# Reading a Minibinder Interface on a DUF3828 Protein

The target is a DUF3828 domain-containing protein from Alphaproteobacteria, possibly one domain of a longer chain. Its site lies mainly on β-strands, with hydrophobic side chains next to charged ones. Every structure and binding effect described here is a computational prediction, not a measurement.

Target sequence: MIARRTMGLALALLLASPPVMAQGGTPQAFLEAIYRPYATKGFKGTDYDKTERYFAPPLREAMEKDYAEAKKRNEVPKLDGDPFIDAQDWEITNVSVSAWVTGANTAMGVATFTNFGKPVRVTLELVSTPAGWRITEIKAPSGSLRKLFKLT

Starting binder, 70 residues: MSEFERKQAIVLAKLKILEDDEELPKEEKRKLIEEIREITKEFREKFGNEHKPSLDFFDEEADIIEKELE

Co-folded model of the target and the binder:
Amino acid sequence: MIARRTMGLALALLLASPPVMAQGGTPQAFLEAIYRPYATKGFKGTDYDKTERYFAPPLREAMEKDYAEAKKRNEVPKLDGDPFIDAQDWEITNVSVSAWVTGANTAMGVATFTNFGKPVRVTLELVSTPAGWRITEIKAPSGSLRKLFKLT
Amino acid sequence: MSEFERKQAIVLAKLKILEDDEELPKEEKRKLIEEIREITKEFREKFGNEHKPSLDFFDEEADIIEKELE
């Protein structure tokens, strides 16, 4: 094995190492990855119950607590539907996502789409974390996630 | 911090007051909406399409709230 190829791998590993500062894509790319699949044939739904992939504290923690309490009591959790689309079922077209930074570590986003022929608009608040962008709020026609979990 | 970033923070703060303060009188709500529209108008005139996504969001949020006041 030629020693000079080992130097190439070392450089790749250095480039892959995350800094302490927030990394990952843009807020636009983060939201596009969430919303684009809904327009894809055969999509089975977003795994929003894997809260660490999408949400930041304190919202993430409130959701996890509610899921655990609902399961323990054999009850329906407070969030009873897909928060990204404000629905339990979907037939989604015309997906449009726009996101922009609002501060050093914050961003806003808007998702619009048609679900079963009806227009829907969802707004999202984001924070940059070392693991990438994460959601701190979703507002949809049914209401606010922060208000649903009684967060300020 | 850029002039737009400062004004965006002001607009976002005004929108939060409009959304959260259910006891704010309608006349005060209309004043906040007017202030938001003055900012968005100024920036569209000054910067053209540079900040279009955020300015469109600000105007659309203002439209929604204004419609509720009718």
């Amino acid at each position: 094995m030629i020693a000079r190829r080992t130097m190439g791998l070392a450089l790749a590993l250095l480039l892959a190492s995350p800094p302490v500062m927030a990394q990952g894509g843009t807020p636009q790319a983060f939201l596009e990855a969430i919303y684009r699949p809904y327009a894809t044939k055969g999509f089975k739904g977003t795994d929003y119950d894997k809260t660490e992939r999408y949400f930041a504290p304190p919202l993430r923690e409130a959701m996890e607590k509610d899921y655990a309490e609902a399961k323990k009591r054999n009850e329906v959790p407070k969030l009873d539907g897909d928060p990204f689309i404000d629905a339990q079922d979907w037939e989604i077209t015309n997906v449009s996502v726009s996101a922009w930074v609002t501060g050093a570590n914050t961003a806003m986003g808007v998702a619009t789409f048609t679900n079963f022929g009806k227009p829907v608009r969802v707004t999202l608040e984001l924070v940059s974390t070392p693991a990438g962008w994460r959601i701190t709020e979703i507002k949809a026609p049914s209401g606010s996630l922060r208000k649903l979990f009684k967060l300020t | 911090m850029s002039e737009f970033e400062r004004k965006q923070a002001i607009v976002l703060a005004k929108l939060k007051i409009l959304e959260d303060d259910e006891e704010l009188p309608k006349e005060e709500k209309r004043k906040l909406i007017e202030e938001i529209r003055e900012i968005t108008k100024e920036f569209r005139e000054k910067f053209g399409n540079e900040h279009k996504p955020s300015l469109d969001f600000f105007d659309e949020e203002a439209d929604i709230i204004e419609k509720e006041l009718e």

From its first helix, the binder sets Gln8 against target Trp100 and Thr102, Leu12 against Thr102, and Glu19 against Lys139. From its second, Ser54 meets Trp100, Phe57 covers Trp100, Met108, Val110 and Thr123, and Glu60 and Glu61 pair with Arg121. This design is the current lead as we begin. Mutations are always in the binder.

## 1. D20N and P53R

Problem: What happens with D20N in the first helix and P53R in the second?

Solution: The design far outperforms the start in silico and becomes the current lead. Binder Pro53 only grazes target Ser98 and Trp100, whereas Arg53 hydrogen-bonds to the first and lies against the second. Position 20 just skims target Lys147 either way. Elsewhere, binder Ser54, Glu61 and Ile64 gain contacts with target Trp100, Lys139 and Arg121 respectively, while Gln8 and Leu12 lose their original ones. Arginine looks the likelier cause, but this pair cannot establish that.

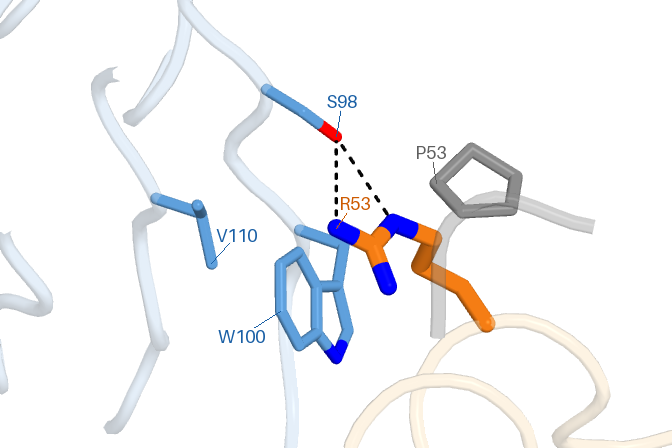
P53R beside target Ser98, Trp100 and Val110, with the old side chain gray, the new one orange and target residues blue. In every panel, a dashed line is a polar contact in that particular model; only those that persist from model to model count as bonds in the text.

## 2. R53N

Problem: Can a shorter polar residue serve here, with R53N?

Solution: It underperforms the current lead in silico. Asn53 still touches target Trp100 but loses the hydrogen bond to Ser98, probably for lack of reach.

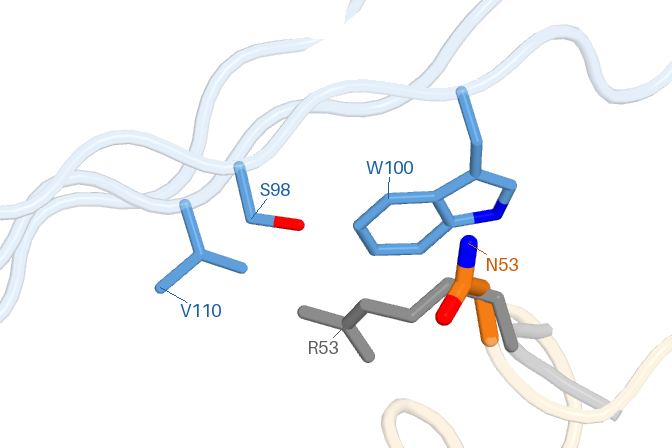
R53N near target Ser98, Trp100 and Val110.

## 3. S54V and F57E

Problem: How does the second helix respond to S54V with F57E?

Solution: The pair is predicted to be severely damaging, and the binder cannot be placed reliably. Valine cannot make Ser54's hydrogen bond to target Trp100, and glutamate brings a charge to the largely hydrophobic patch that Phe57 covered. Either could contribute.

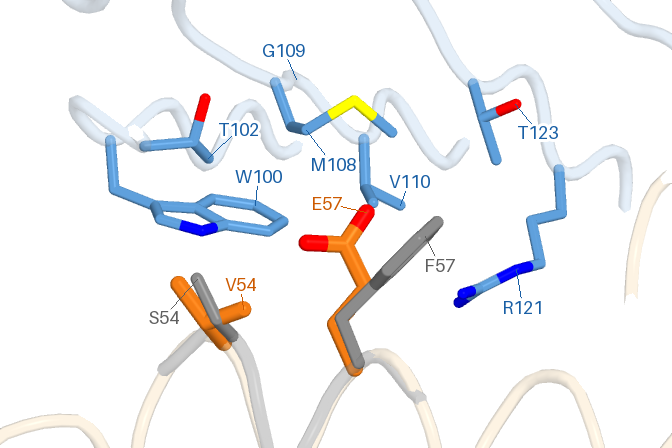
F57E and S54V overlaid on the earlier pose, near target Trp100, Met108 and Val110.

## 4. E19D

Problem: What does E19D, an acid one carbon shorter, do in the first helix?

Solution: It is predicted to stabilize the complex and is carried forward. Like glutamate, Asp19 touches target Lys139 and forms a salt bridge with it. Binder Glu22 gains a bridge to target Lys147, so the benefit may come from a small local repositioning.

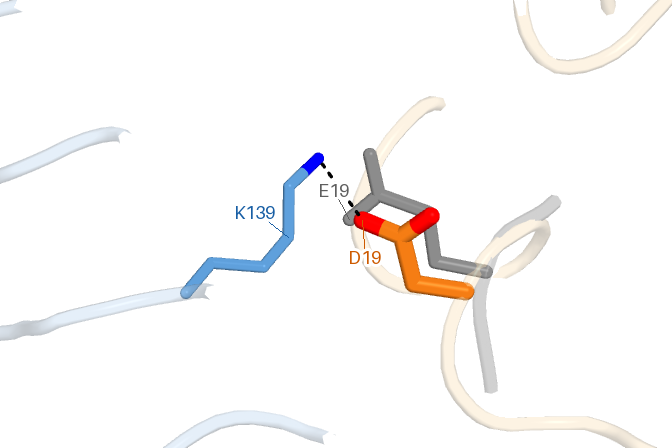
E19D beside target Lys139.

## 5. R53P

Problem: What if R53P restores the original proline?

Solution: The reversal is predicted to destabilize the complex greatly. Pro53 loses the target's Trp100 and only brushes Ser98. Binder Gln8 and Leu12 recover their starting contacts, evidently without compensating. This single mutation isolates the value of Arg53, whose long side chain can both hydrogen-bond and lie along an aromatic ring.

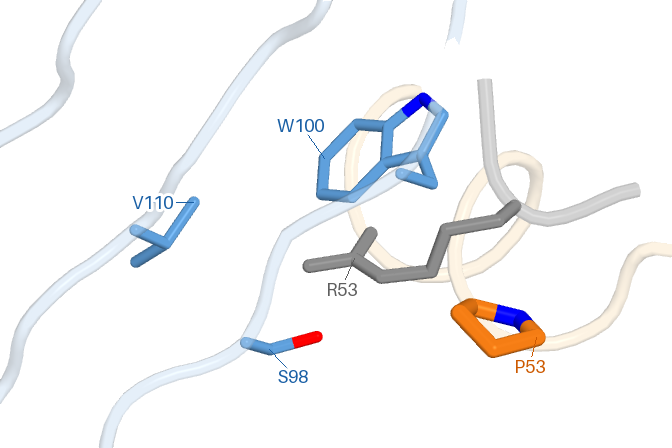
R53P near target Ser98, Trp100 and Val110.

## 6. R53H and F57L

Problem: How do R53H and F57L fare together?

Solution: They underperform heavily in silico, leaving no trustworthy binding arrangement. Histidine lacks the reach Arg53 has toward target Ser98, and leucine lacks Phe57's flat ring beside Trp100. Their shares of the loss cannot be separated.

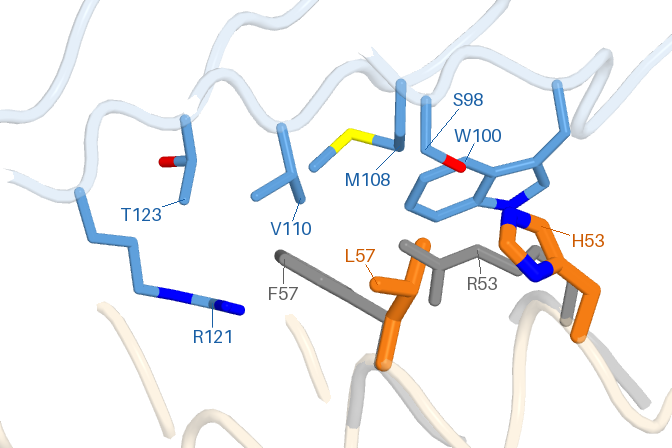
F57L and R53H overlaid on the earlier pose, near target Ser98, Trp100, Met108 and Val110.

## 7. E61D and I64V

Problem: What follows from trimming two second-helix side chains, with E61D and I64V?

Solution: A large destabilization is predicted. Yet Asp61 still bridges to target Arg121 and Lys139, and Val64 still touches Arg121. Only binder Glu60's bridge to Arg121 disappears, which hardly explains so much. Both new residues also favor helices less, a possible hidden cost.

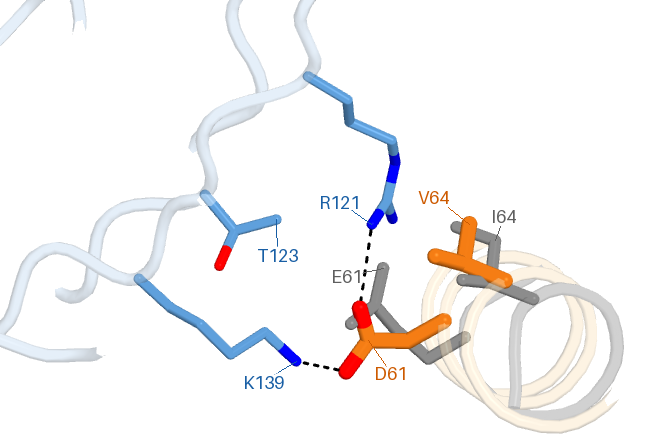
E61D and I64V near target Arg121, Thr123 and Lys139.

## 8. E61Q

Problem: Can E61Q keep the shape and do without the charge?

Solution: The mutation is predicted to be highly damaging, and the binder's position becomes uncertain. Glu61 pairs with both target Arg121 and Lys139. Neutral glutamine can form neither salt bridge, suggesting that the charge matters.

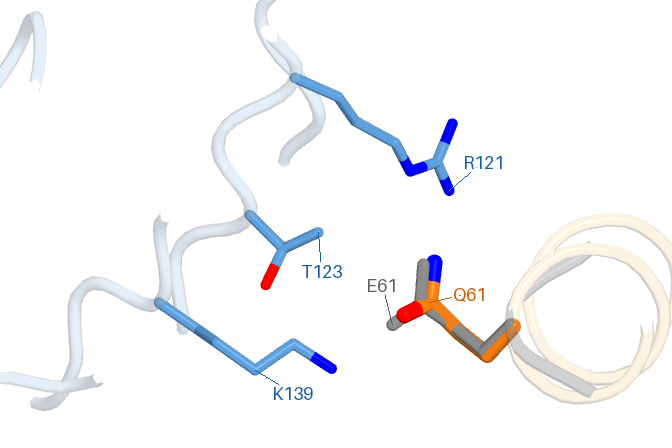
E61Q overlaid on the earlier pose, near target Arg121, Thr123 and Lys139.

## 9. K16H and R53N

Problem: What comes of joining K16H in the first helix to R53N?

Solution: This design greatly underperforms the current lead in silico, with no dependable docking. Binder Lys16 had hydrogen-bonded to the backbone of target Thr152, and Arg53 to Ser98. R53N was already costly in an earlier background, and histidine may compound the loss.

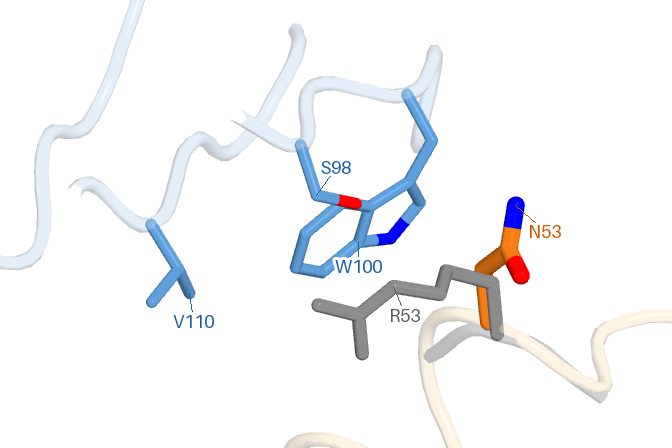
R53N overlaid on the earlier pose, near target Ser98, Trp100 and Val110.

## 10. F43M and S54P

Problem: What do F43M and S54P do in the second helix?

Solution: Together they are predicted to be advantageous, giving a new current lead. Pro54 rests its ring against target Trp100, replacing serine's hydrogen bond. Position 43 has no lasting target contact before or after. Binder Gln8 regains its bond to Trp100 and, along with Leu12, nestles against Thr102. Gln8's bond to the Thr102 backbone, Glu22's bridge to Lys147 and Phe57's contact with Thr123 are lost. Proline may suit the tryptophan's face, but neither mutation is tested alone.

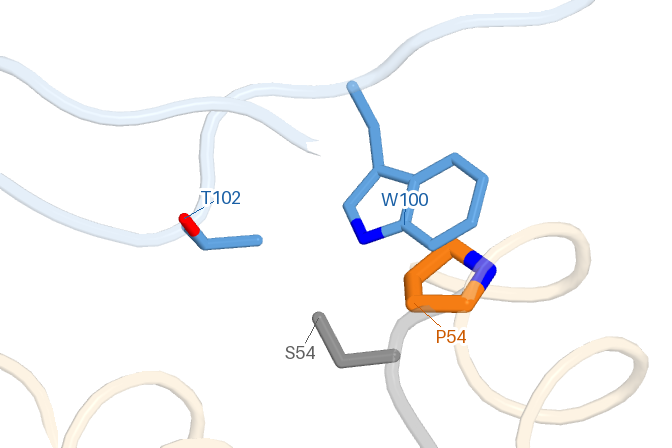
S54P near target Trp100 and Thr102.

## 11. E61Y

Problem: How does an aromatic residue do at position 61, with E61Y?

Solution: It is predicted to destabilize the complex sharply. Two salt bridges give way to one hydrogen bond with target Lys139. Binder Ile64 also leaves Arg121, though Phe57 regains Thr123. Again, this basic pocket seems to want a negative charge.

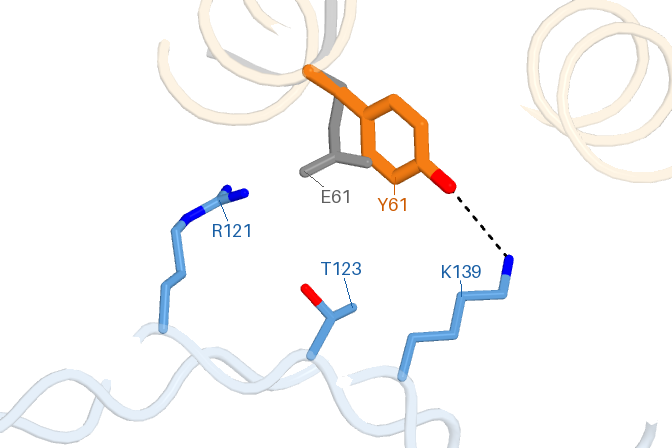
E61Y near target Arg121, Thr123 and Lys139.

## 12. L12E and D19P

Problem: What is the effect of L12E and D19P in the first helix?

Solution: Severe damage is predicted. Leu12 had touched target Thr102, and Asp19 had bridged to Lys139 and made a backbone hydrogen bond with Lys147. Neither replacement keeps a stable contact. The bridges from binder Lys16 to target Glu125 and from Glu61 to Lys139 also vanish. Proline may distort the helix, though its role is not isolated.

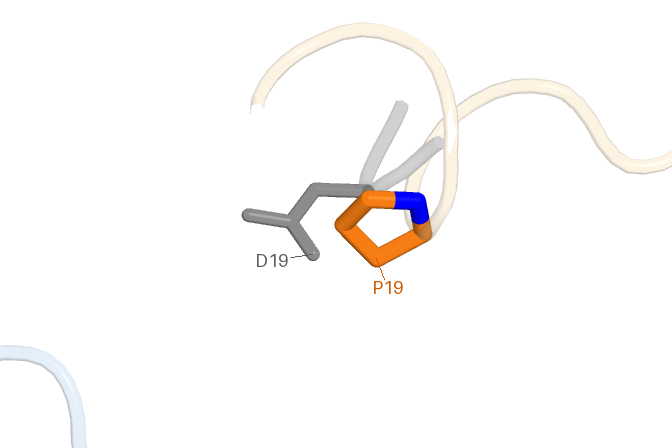
D19P with the old binder overlaid on the new pose, and no target residue near enough to draw.

## 13. L12S and R53Q

Problem: What about two neutral polar residues, L12S and R53Q?

Solution: In silico, they underperform by a wide margin. Gln53 keeps target Trp100 and the hydrogen bond to Ser98, and adds one to the Ala99 backbone, but lies less closely against Ser98. Ser12 loses Thr102, while binder Gln8 trades its bond to Trp100 for the Thr102 backbone. Extra hydrogen bonding apparently cannot offset the lost packing or arginine's charge.

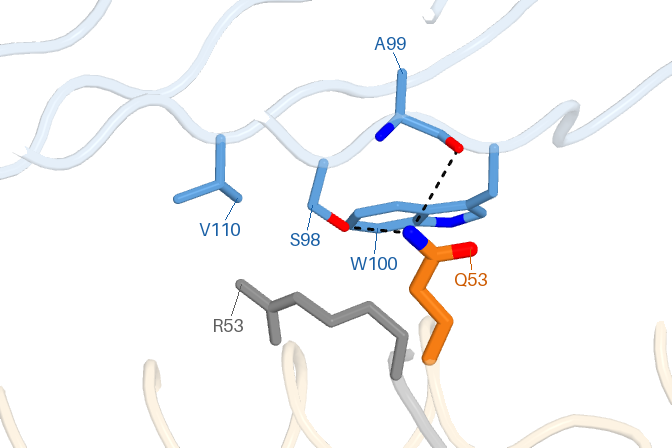
R53Q near target Ser98, Ala99, Trp100 and Val110.

## 14. K16E

Problem: What does reversing a charge with K16E do?

Solution: The complex is predicted to be destabilized. Lys16 bridges to target Glu125, whereas Glu16 puts a like charge beside it. Glu16 does pair with target Lys139, but binder Glu61 loses that partner, suggesting that the two acids compete.

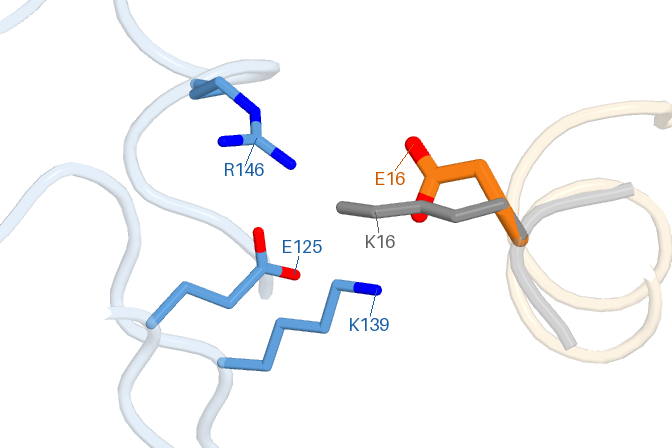
K16E near target Glu125, Lys139 and Arg146.

## 15. E61Q

Problem: Does E61Q behave differently now that the binder carries Met43 and Pro54?

Solution: It is again predicted to be very damaging. This time the model shows what remains: one hydrogen bond to target Arg121 in place of salt bridges to Arg121 and Lys139.

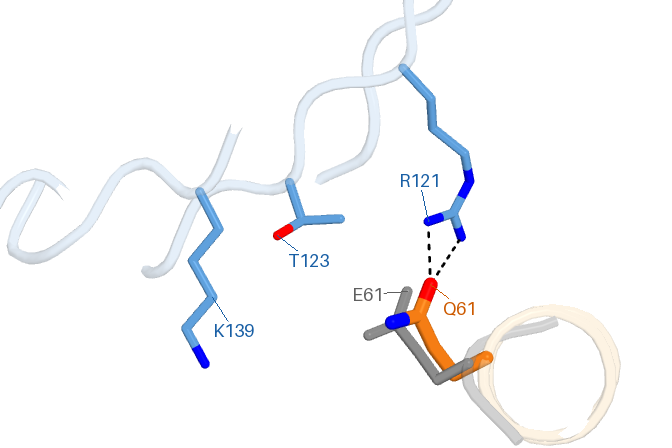
E61Q near target Arg121, Thr123 and Lys139.

## 16. K16R and F57W

Problem: How do larger relatives fare, with K16R and F57W?

Solution: The design underperforms the current lead in silico. Arg16 keeps the bridge to target Glu125 but approaches the positively charged Arg146. Trp57 retains Trp100, Met108 and Val110 and adds Thr123. Repulsion or extra bulk could be responsible.

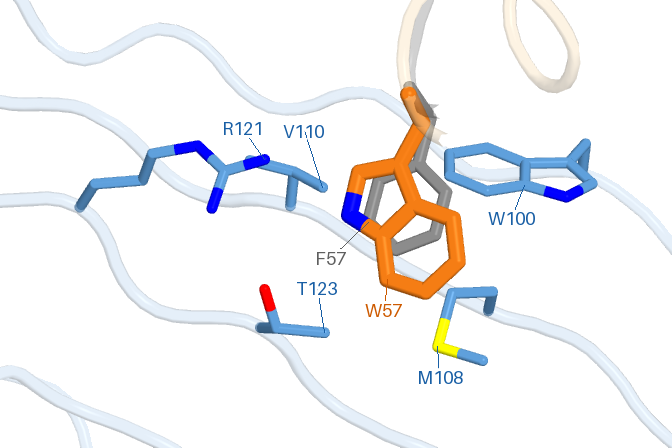
F57W near target Trp100, Met108, Val110, Arg121 and Thr123.

## 17. L12W

Problem: What does a bigger hydrophobic residue bring, with L12W?

Solution: The prediction is a major destabilization. Trp12 meets target Met108 instead of Thr102. Binder Gln8 loses Trp100 and Thr102, and Lys16 loses Glu125, as though the large ring displaces the first helix.

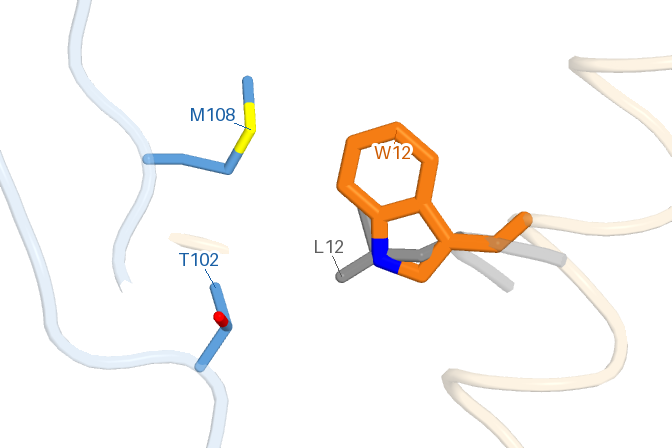
L12W near target Thr102 and Met108.

## 18. P54M and F57D

Problem: What results from P54M with F57D?

Solution: The pair is predicted to be deeply damaging, and no credible placement emerges. Both original rings lay against target Trp100, with Phe57 also covering Met108 and Val110. Aspartate is poorly suited to that surface, though methionine may share the blame.

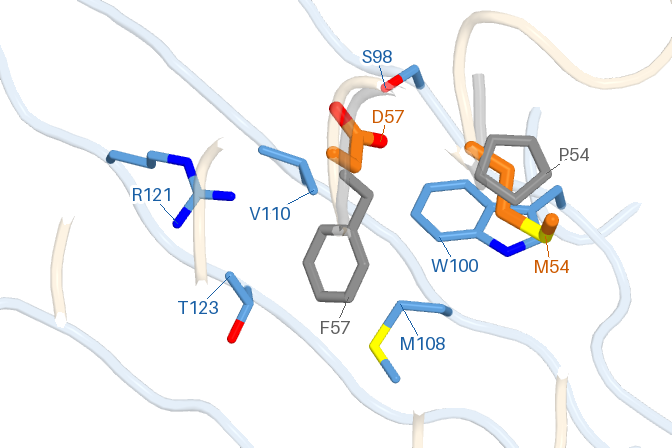
F57D and P54M overlaid on the earlier pose, near target Trp100, Met108 and Val110.

## What the target wants

Design 10 is the best overall. It carries E19D, D20N, F43M, P53R and S54P, far outperforms the start in silico, and has a confidently predicted interface.

Final sequence: MSEFERKQAIVLAKLKILDNDEELPKEEKRKLIEEIREITKEMREKFGNEHKRPLDFFDEEADIIEKELE

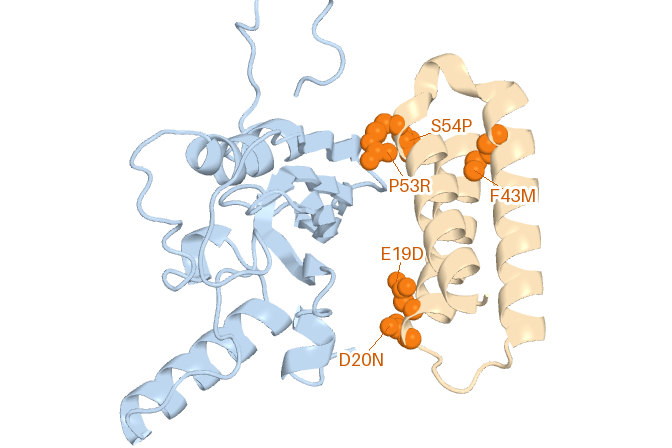
The final complex, with the target pale blue, the binder pale orange and side chains that differ from the start as orange spheres.

Around target Trp100, the predictions favor binder Arg53, which also bonds to Ser98, and the rings of Pro54 and Phe57, the latter reaching Met108 and Val110. Evidence for positions 54 and 57 comes only from paired mutations. At target Arg121 and Lys139, they favor a full-length glutamate at binder position 61, supported by Glu60 and Ile64 at Arg121 and a short acid, Asp19, at Lys139. Along the first helix, they favor Gln8 and a medium-sized hydrophobic Leu12 by target Thr102, and Lys16 opposite Glu125.

The predictions argue against neutralizing position 61, shortening Arg53, placing acids at 16 or 57, and making position 12 bulky or polar.